Engineer: The target is holo-[acyl-carrier-protein] synthase from Fibrobacterota, possibly a single domain of it: MIKGIGTDVVEIQRIEKMISNYGDLFLKKVFTEQEMAFCNRMAFPAPHFAGRWAAKEAFYKALPVSCQQHSFWKSIEIIPGEDGRKPVVRIIDEKLKEVLKGESVSSVHVSISHERSICTAVVIIE

The starting binder is a nanobody, numbered sequentially along its chain: EVQLVESGGGLVQPGGSLRLSCAASGFSVSRFDVAWFRQAPGKEREGVSGIISIVDITYYADSVKGRFTISSDNAKNTVYLQMNSLRPEDTAVYYCARARRSLTGGLNPADYAYWGKGTLVTVSS

Here is the predicted structure of the unmutated complex.
């Protein structure tokens, strides 16, 4: 049924500092072009980058241990759902897809929230 | 389990050099930030140098810039600290540490969760 649950909390300022200090060196390592395009359209991009960072960390923590070595930041992307209301996880990396199938994973759920200075994410893998 | 084992400390004269090694296990040094800290007798633990793994950039405390060089060998899962032009004020126990999570951005000890036992460096005539 549920195979894993992961959570992460991140200070938005921590993401802001990485962007300010390293720019695309940081952004292109962590986020896909689609994720960067979405976040950069927002009035305040940093909370949206931070939310996706937290989601990617929560995803890593939610993975079966056998799958963790195949998960990198860009192995997944966090995109708006079809109606734009709820983020969804898209698995990009083919090896990660393969090992998740081997663990009988059928779905990945994510929820992202933020308040002032922090973002939080929860990931459930079933 | 996560482990960090420091080696290479010793007694050296001012102006001398030492190379410290941090052998890591239970995680990849390419995935998590690893840093060197030091603690002199009667003082608080302070950051020396780190590798920000996500951007593959090295970082140094002002007091050691130009004298110390941090590097990694991912195949050996080992981080090194080359210390040149050593001074008596560099005398301390040197610790290798792994960040609590993948993103640290600095040398704050509170961001580091796993610590080695340390290796003593003494710079004295």
């Amino acid at each position: 049924m549920i195979k894993g649950i992961g959570t992460d909390v991140v200070e938005i300022q921590r993401i802001e500092k990485m962007i300010s200090n390293y720019g695309d060196l940081f952004l292109k390592k962590v986020f896909t072009e689609q994720e960067m395009a979405f976040c950069n359209r927002m009035a305040f991009p940093a909370p949206h980058f931070a939310g996706r960072w937290a989601a990617k960390e929560a995803f890593y923590k939610a993975l079966p241990v056998s799958c963790q070595q195949h998960s990198f930041w860009k192995s997944i992307e966090i995109i708006p759902g079809e109606d734009g209301r709820k983020p969804v996880v898209r698995i990009i990396d083919e090896k990660l897809k393969e090992v998740l199938k081997g663990e009988s994973v059928s779905s990945v759920h994510v929820s992202i929230s933020h308040e002032r200075s922090i973002c939080t994410a929860v990931v459930i893998i079933e | 389990e996560v482990q960090l084992v420091e080696s290479g400390g010793g007694l050296v004269q001012p102006g001398g050099s030492l190379r410290l090694s941090c052998a890591a296990s239970g995680f990849s040094v390419s995935r998590f930030d690893v840093a060197w800290f030091r603690q002199a007798p009667g003082k608080e633990r302070e950051g020396v140098s780190g590798i920000i793994s996500i951007v593959d950039i090295t970082y140094y405390a002002d007091s050691v810039k130009g004298r110390f060089t941090i590097s990694s060998d991912n195949a050996k899962n080992t981080v090194y600290l080359q210390m040149n032009s050593l001074r008596p004020e560099d005398t301390a126990v040197y610790y290798c540490a792994r960040a609590r999570r993948s993103l640290t951005g600095g040398l704050n000890p509170a961001d580091y969760a796993y610590w080695g036992k340390g290796t003593l460096v003494t710079v004295s005539s």

What does the site look like?

Analyst: It is mostly helical and rich in aromatics. The binder's CDR1 rests on target Tyr60 and Trp73, CDR2 covers Tyr22, Leu25, Phe26 and Val30, and CDR3 reaches Arg14, Met18 and Trp53. All structures and binding effects here come from computation rather than measurement. Mutated residues are always the binder's, and the partners they touch are the target's.

Engineer: The first step combines Ile52Leu and Leu103Pro. Ile52 packs against Tyr22, while Leu103 touches Arg14, Met18 and Trp53 and hydrogen-bonds to Arg14 through its backbone. What happens?

Analyst: Predicted affinity hardly changes, so the baseline stays. The pose shifts and Leu52 only grazes Trp53. Pro103 keeps the hydrogen bond and sits against Ile15, Met18 and Trp53, perhaps preserving enough nonpolar contact.

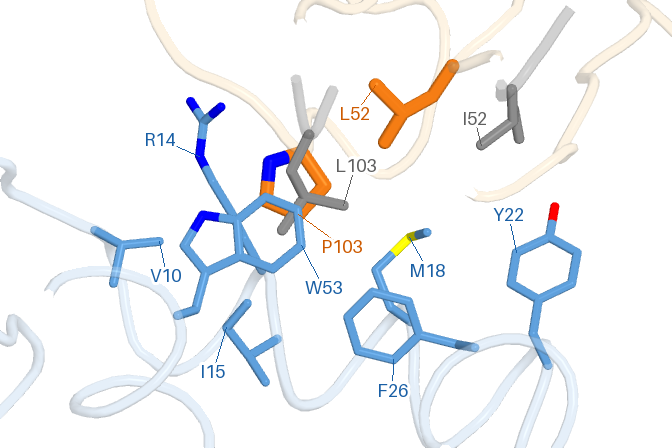
Ile52Leu and Leu103Pro near target Met18, Tyr22 and Trp53, with old side chains gray, new ones orange and target residues blue. Dashes in these pictures mark polar contacts in a single prediction; the description keeps to bonds found in a majority of the models.

Engineer: Arg31 lies against Tyr60 and Trp73. What about Arg31Asp?

Analyst: It is a much poorer predicted binder, with no reliable pose. Arginine's long chain and flat cationic tip suit aromatic rings, and a short acid probably cannot substitute.

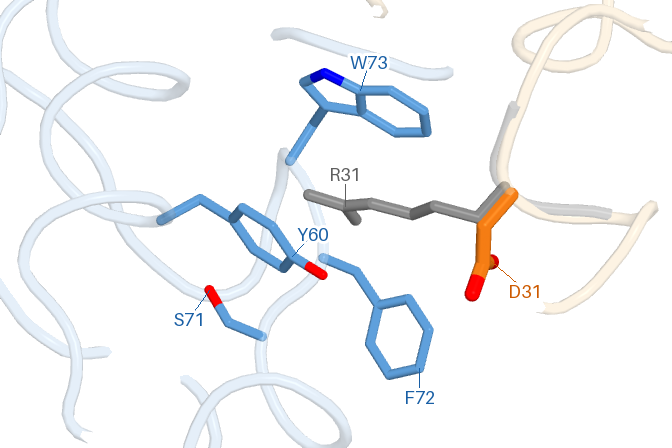
Arg31Asp laid onto the earlier pose, beside target Tyr60 and Trp73.

Engineer: Ile54 contacts Phe26, Val30, Trp53 and Trp73, and Val55 contacts Tyr22, Leu25 and Phe26. How do Ile54Arg and Val55Gly fare together?

Analyst: They are expected to reduce affinity sharply, and the binder's placement becomes uncertain. One puts a charge into a hydrophobic patch and the other removes a side chain from it. Either could be responsible.

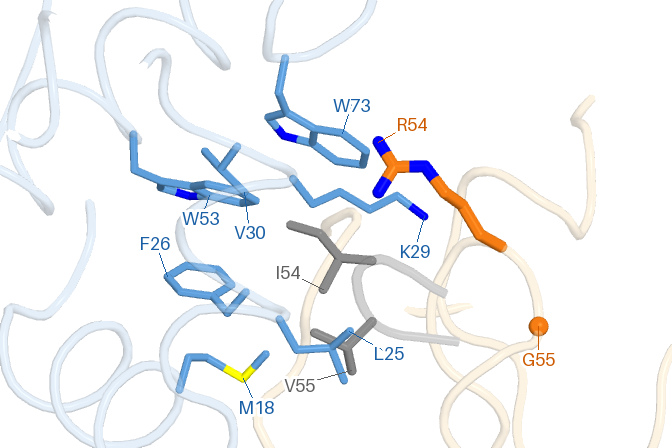
Ile54Arg and Val55Gly laid onto the earlier pose, near target Leu25, Phe26 and Trp53.

Engineer: And Leu103Ser alone, where leucine meets Arg14, Met18 and Trp53?

Analyst: That gives a poorer predicted binder without a dependable pose. Serine could still offer the backbone hydrogen bond, so the likely loss is nonpolar packing.

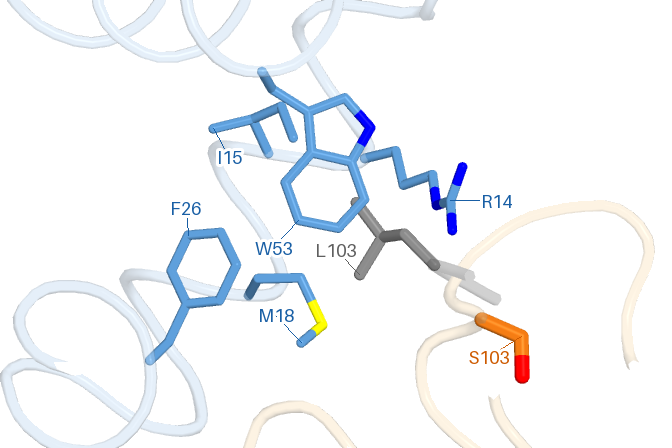
Leu103Ser beside target Arg14, Met18 and Trp53.

Engineer: Next are Thr104Gln and Gly105Thr. Thr104 brushes Arg14, and Gly105 has no stable partner.

Analyst: The pair is expected to enhance affinity, and both enter the baseline. Neither new residue holds a steady contact, so the contacts leave the gain unexplained.

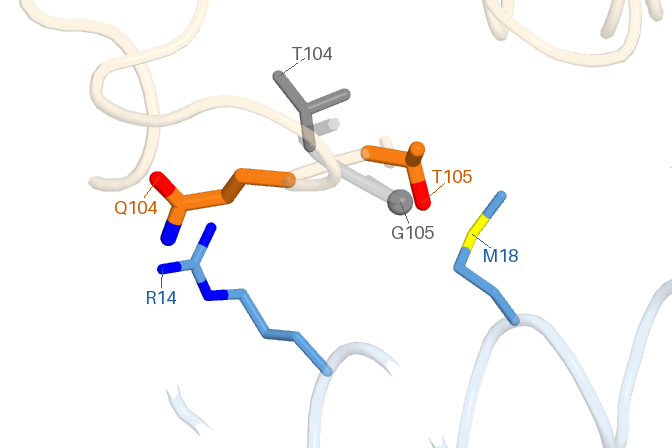
Thr104Gln and Gly105Thr with target Arg14 and Met18.

Engineer: What about Ser30Arg with Ile54Val? Ser30 just reaches Trp73, and Ile54 sits among Phe26, Val30, Trp53 and Trp73.

Analyst: This is a better predicted binder, and both mutations carry forward. Arg30 packs against Phe72. Val54 gives up Val30, keeps the three aromatics and adds a backbone hydrogen bond to Lys29, while binder Ser102 hydrogen-bonds to Trp53. The extra aromatic contact may help, but the credit cannot be divided.

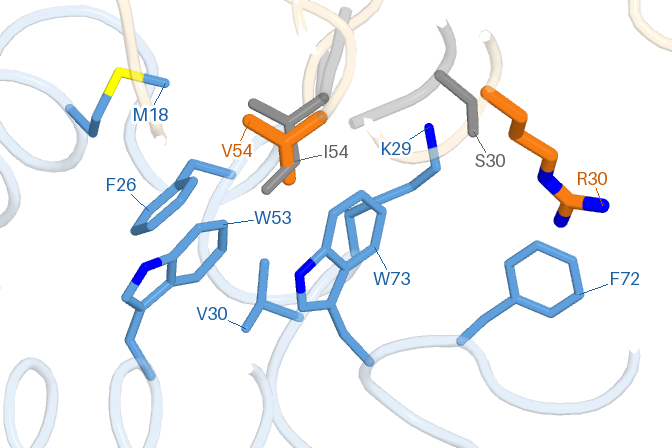
Ser30Arg and Ile54Val near target Phe26, Lys29, Phe72 and Trp73.

Engineer: Now take Val54Pro, Leu103Ile and Ala110Arg. Val54 has those new contacts, Leu103 touches Arg14, Ile15, Met18 and Trp53, and Ala110 has no regular partner.

Analyst: Expected affinity falls steeply. Pro54 loses Trp53 and the Lys29 hydrogen bond, Ile103 stops packing against Arg14 and Ile15, and Arg110 finds nothing to hold. Thinner packing in two loops is a plausible cause, though no mutation is isolated.

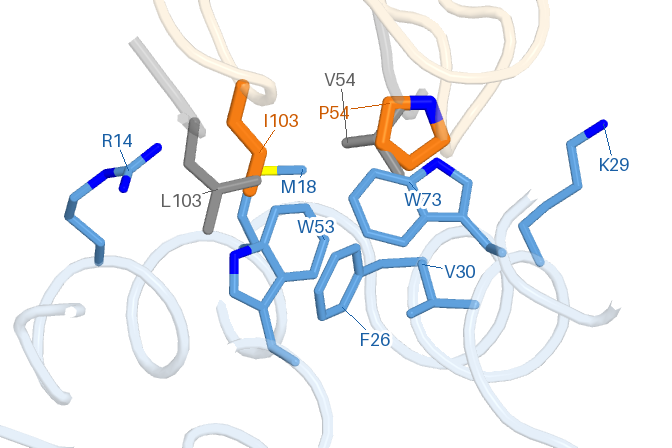
Val54Pro and Leu103Ile near target Met18, Phe26 and Trp53.

Engineer: In this baseline, Arg31 also forms a salt bridge with Glu57 and hydrogen-bonds to the backbones of target Lys56 and Ser71. Binder Ser53 has no steady contact. What do Arg31Asp and Ser53Thr do?

Analyst: They make a far poorer predicted binder, and no trustworthy pose emerges. Aspartate cannot donate those hydrogen bonds and would face another acid. Its earlier effect alone suggests it is enough to explain this.

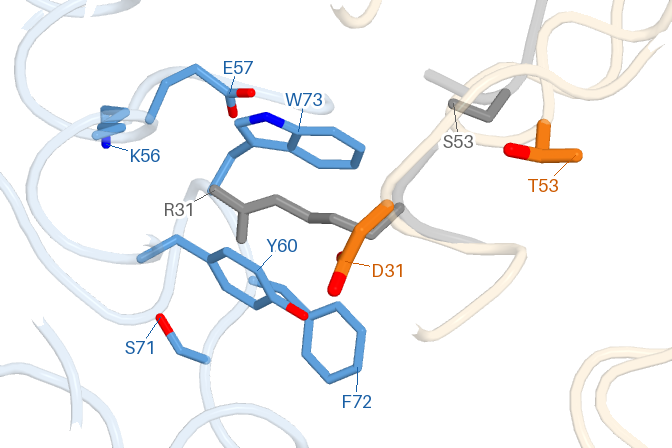
Arg31Asp and Ser53Thr laid onto the earlier pose, near target Glu57, Tyr60 and Trp73.

Engineer: Phe32 packs against Tyr60, and Leu103 still lies by Met18 and Trp53. How about Phe32Leu with Leu103Tyr?

Analyst: The combination is expected to reduce affinity. Leu32 loses Tyr60. Tyr103 keeps most of leucine's partners and reaches Tyr22, but binder Ile52 loses that ring and Val55 loses Met18. Either the missing aromatic pairing or crowding by tyrosine could matter.

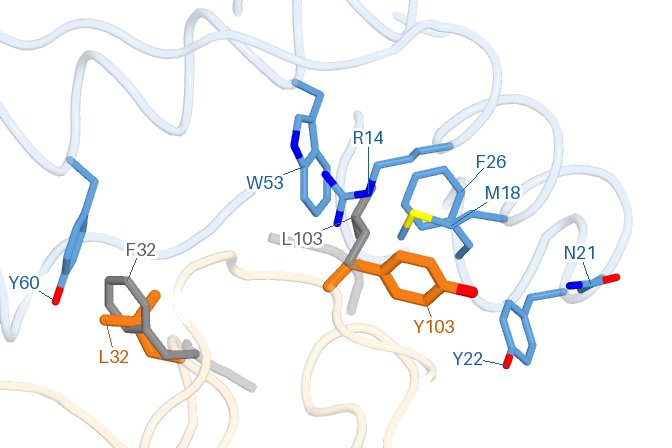
Phe32Leu and Leu103Tyr with target Met18, Tyr22, Trp53 and Tyr60.

Engineer: Ile52 now touches Met18 and Tyr22. Does Ile52Val matter?

Analyst: It is neither a better nor a poorer predicted binder, so isoleucine stays. Val52 only skims Met18, which suggests that isoleucine's packing here contributes little.

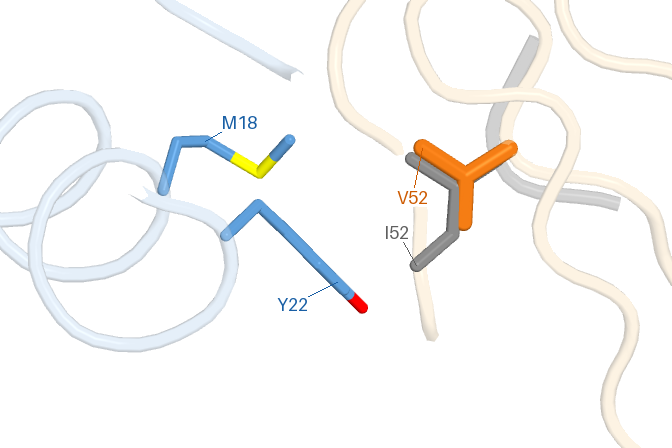
Ile52Val beside target Met18 and Tyr22.

Engineer: And Ser53Lys, at a position with no lasting contact?

Analyst: Expected affinity stays level, and serine is retained. Lys53 makes only glancing contact with Lys29, probably too little to help or hurt.

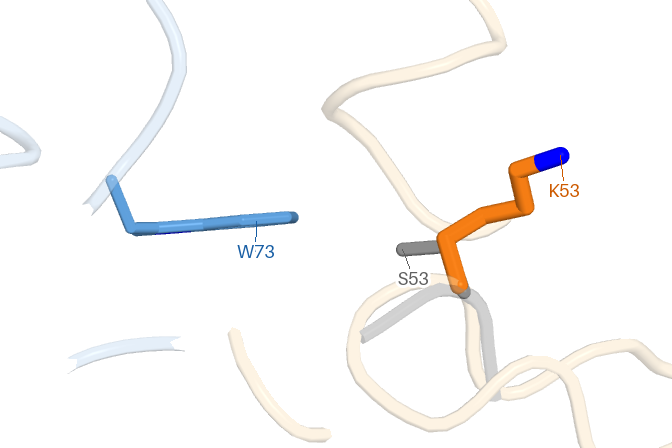
Ser53Lys with target Trp73.

Engineer: Arg101 forms a salt bridge with Glu11 and packs against Arg14 despite their like charges. What does Arg101Tyr do?

Analyst: The result is a poorer predicted binder. Tyr101 still packs against Arg14, but the salt bridge goes, as do binder Ser102's contacts with Trp53. A positive charge here seems worth the nearby repulsion.

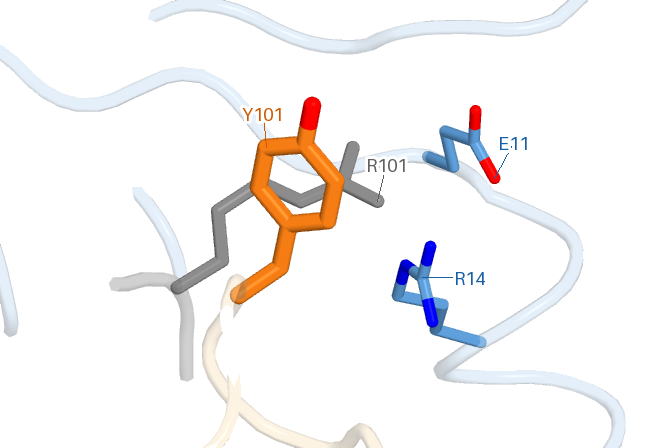
Arg101Tyr beside target Glu11 and Arg14.

Engineer: Ser28 only brushes Tyr60. What follows from Ser28Arg?

Analyst: Arg28 is expected to enhance affinity and joins the baseline. It extends to Gln69 and Phe72, probably adding useful surface beyond serine's reach. The gain comes even though binder Arg101 loses Glu11 and Val54 loses its Lys29 hydrogen bond, so neither link appears essential.

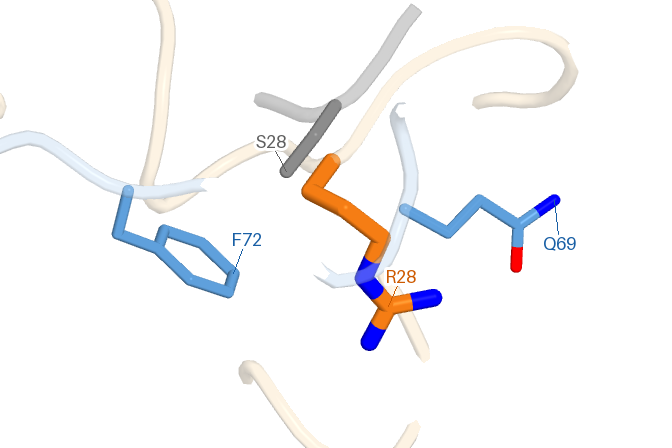
Ser28Arg beside target Gln69 and Phe72.

Engineer: Consider Asp56Arg, Arg101Glu and Leu103Met. Asp56 grazes Lys29, Arg101 lies against Arg14, and Leu103 packs on Met18 and Trp53 with its backbone bonded to Arg14.

Analyst: Together they are expected to reduce affinity greatly. Arg56 and Glu101 make only marginal contact with Lys29 and Arg14, respectively. Met103 keeps nonpolar packing but loses the hydrogen bond. The charge reversals may also cost something, since they put a base near Lys29 and an acid near the target's Asp8 and Glu11.

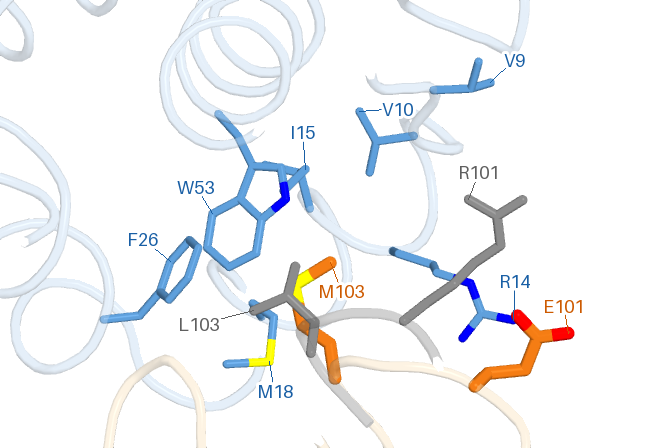
Arg101Glu and Leu103Met near target Arg14, Met18 and Trp53.

Engineer: What about Val54Ile with Leu103Val? Val54 currently touches Phe26 and Trp73, and Leu103 has the contacts just described.

Analyst: No real change in affinity is expected, and the baseline holds. Ile54 adds Val30 and Trp53, whereas Val103 retains only Trp53 and loses the Arg14 hydrogen bond. Gains and losses may cancel.

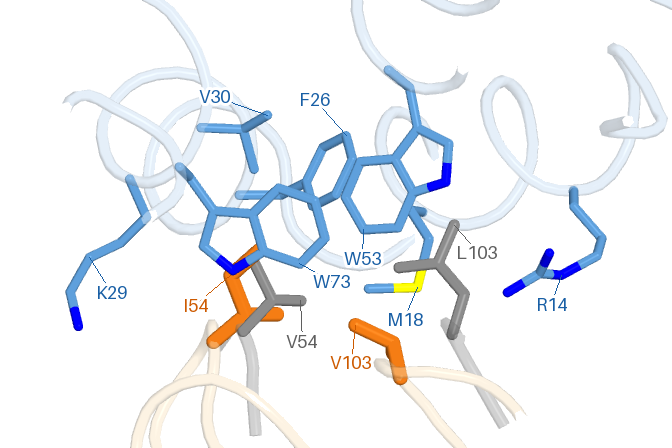
Val54Ile and Leu103Val near target Phe26, Val30 and Trp53.

Engineer: Then come Ile52Lys, Gln104Asp and Thr105Gly. All three old contacts are faint: Ile52 with Met18 and Tyr22, Gln104 with Arg14, and Thr105 with Met18.

Analyst: This is a better predicted binder, and all three are kept, restoring the original glycine. Lys52 packs against Tyr22, Asp104 forms a salt bridge with Arg14, and Gly105 has no steady partner. Elsewhere, binder Asp56 pairs with Lys29, Arg101 pairs with Asp8, and Ser102 hydrogen-bonds to Glu57. Better charge matching is a likely reason, though no single mutation can claim it.

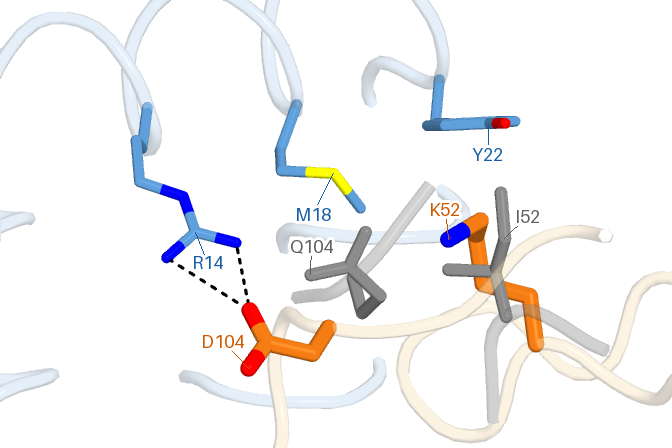
Ile52Lys and Gln104Asp with target Arg14, Met18 and Tyr22.

Engineer: How do Arg101His, Ser102Thr and Leu103Tyr fare? Arg101 holds Asp8 and the Val9 backbone, Ser102 touches Trp53 and Glu57, and Leu103 contacts Arg14, Met18 and Trp53.

Analyst: They yield a much poorer predicted binder. His101 has no stable contact, Thr102 keeps serine's partners, and Tyr103 loses Met18 and the Arg14 hydrogen bond. Histidine is shorter and mostly uncharged, and tyrosine may fit awkwardly, so both could contribute.

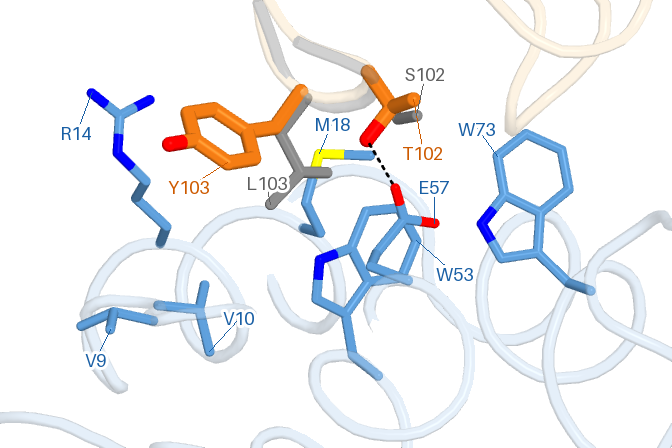
Ser102Thr and Leu103Tyr near target Arg14, Trp53 and Glu57.

Engineer: Which design comes out best overall?

Analyst: The one carrying Ser28Arg, Ser30Arg, Ile52Lys, Ile54Val and Thr104Asp. It is a far better predicted binder than the start, with a confidently modelled interface: EVQLVESGGGLVQPGGSLRLSCAASGFRVRRFDVAWFRQAPGKEREGVSGIKSVVDITYYADSVKGRFTISSDNAKNTVYLQMNSLRPEDTAVYYCARARRSLDGGLNPADYAYWGKGTLVTVSS

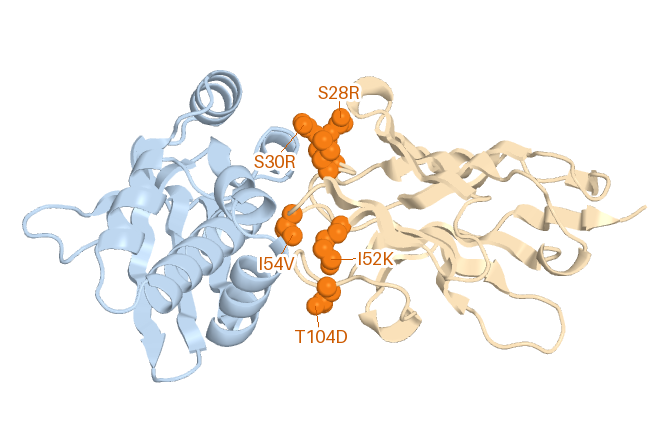
The final complex, with the target pale blue, the binder pale orange and side chains that differ from the start as orange spheres.

Engineer: So what does this target want from a binder?

Analyst: The predictions favor a hydrophobic center ringed by well-placed charges. In the center, they favor valine or isoleucine at binder position 54, with Val55 and Ile57, to cover the patch around target Tyr22, Leu25 and Phe26. Position 103 suits a compact nonpolar residue such as leucine against Met18 and Trp53.

In CDR1, they favor Arg31 among target Glu57, Tyr60 and Trp73, Phe32 against Tyr60, and arginines at 28 and 30 reaching Phe72. Arg101 suits the acids beside Arg14. The best design also pairs binder Asp104 with Arg14 and Asp56 with Lys29, although neither pairing is tested alone. Positions 52 and 53 look tolerant.

The clearest things to avoid are aspartate at 31, serine at 103 and tyrosine at 101. With less certainty, because they appear only in combinations, the predictions also disfavor arginine or proline at 54, glycine at 55, tyrosine at 103, and reversed charges at 56 and 101.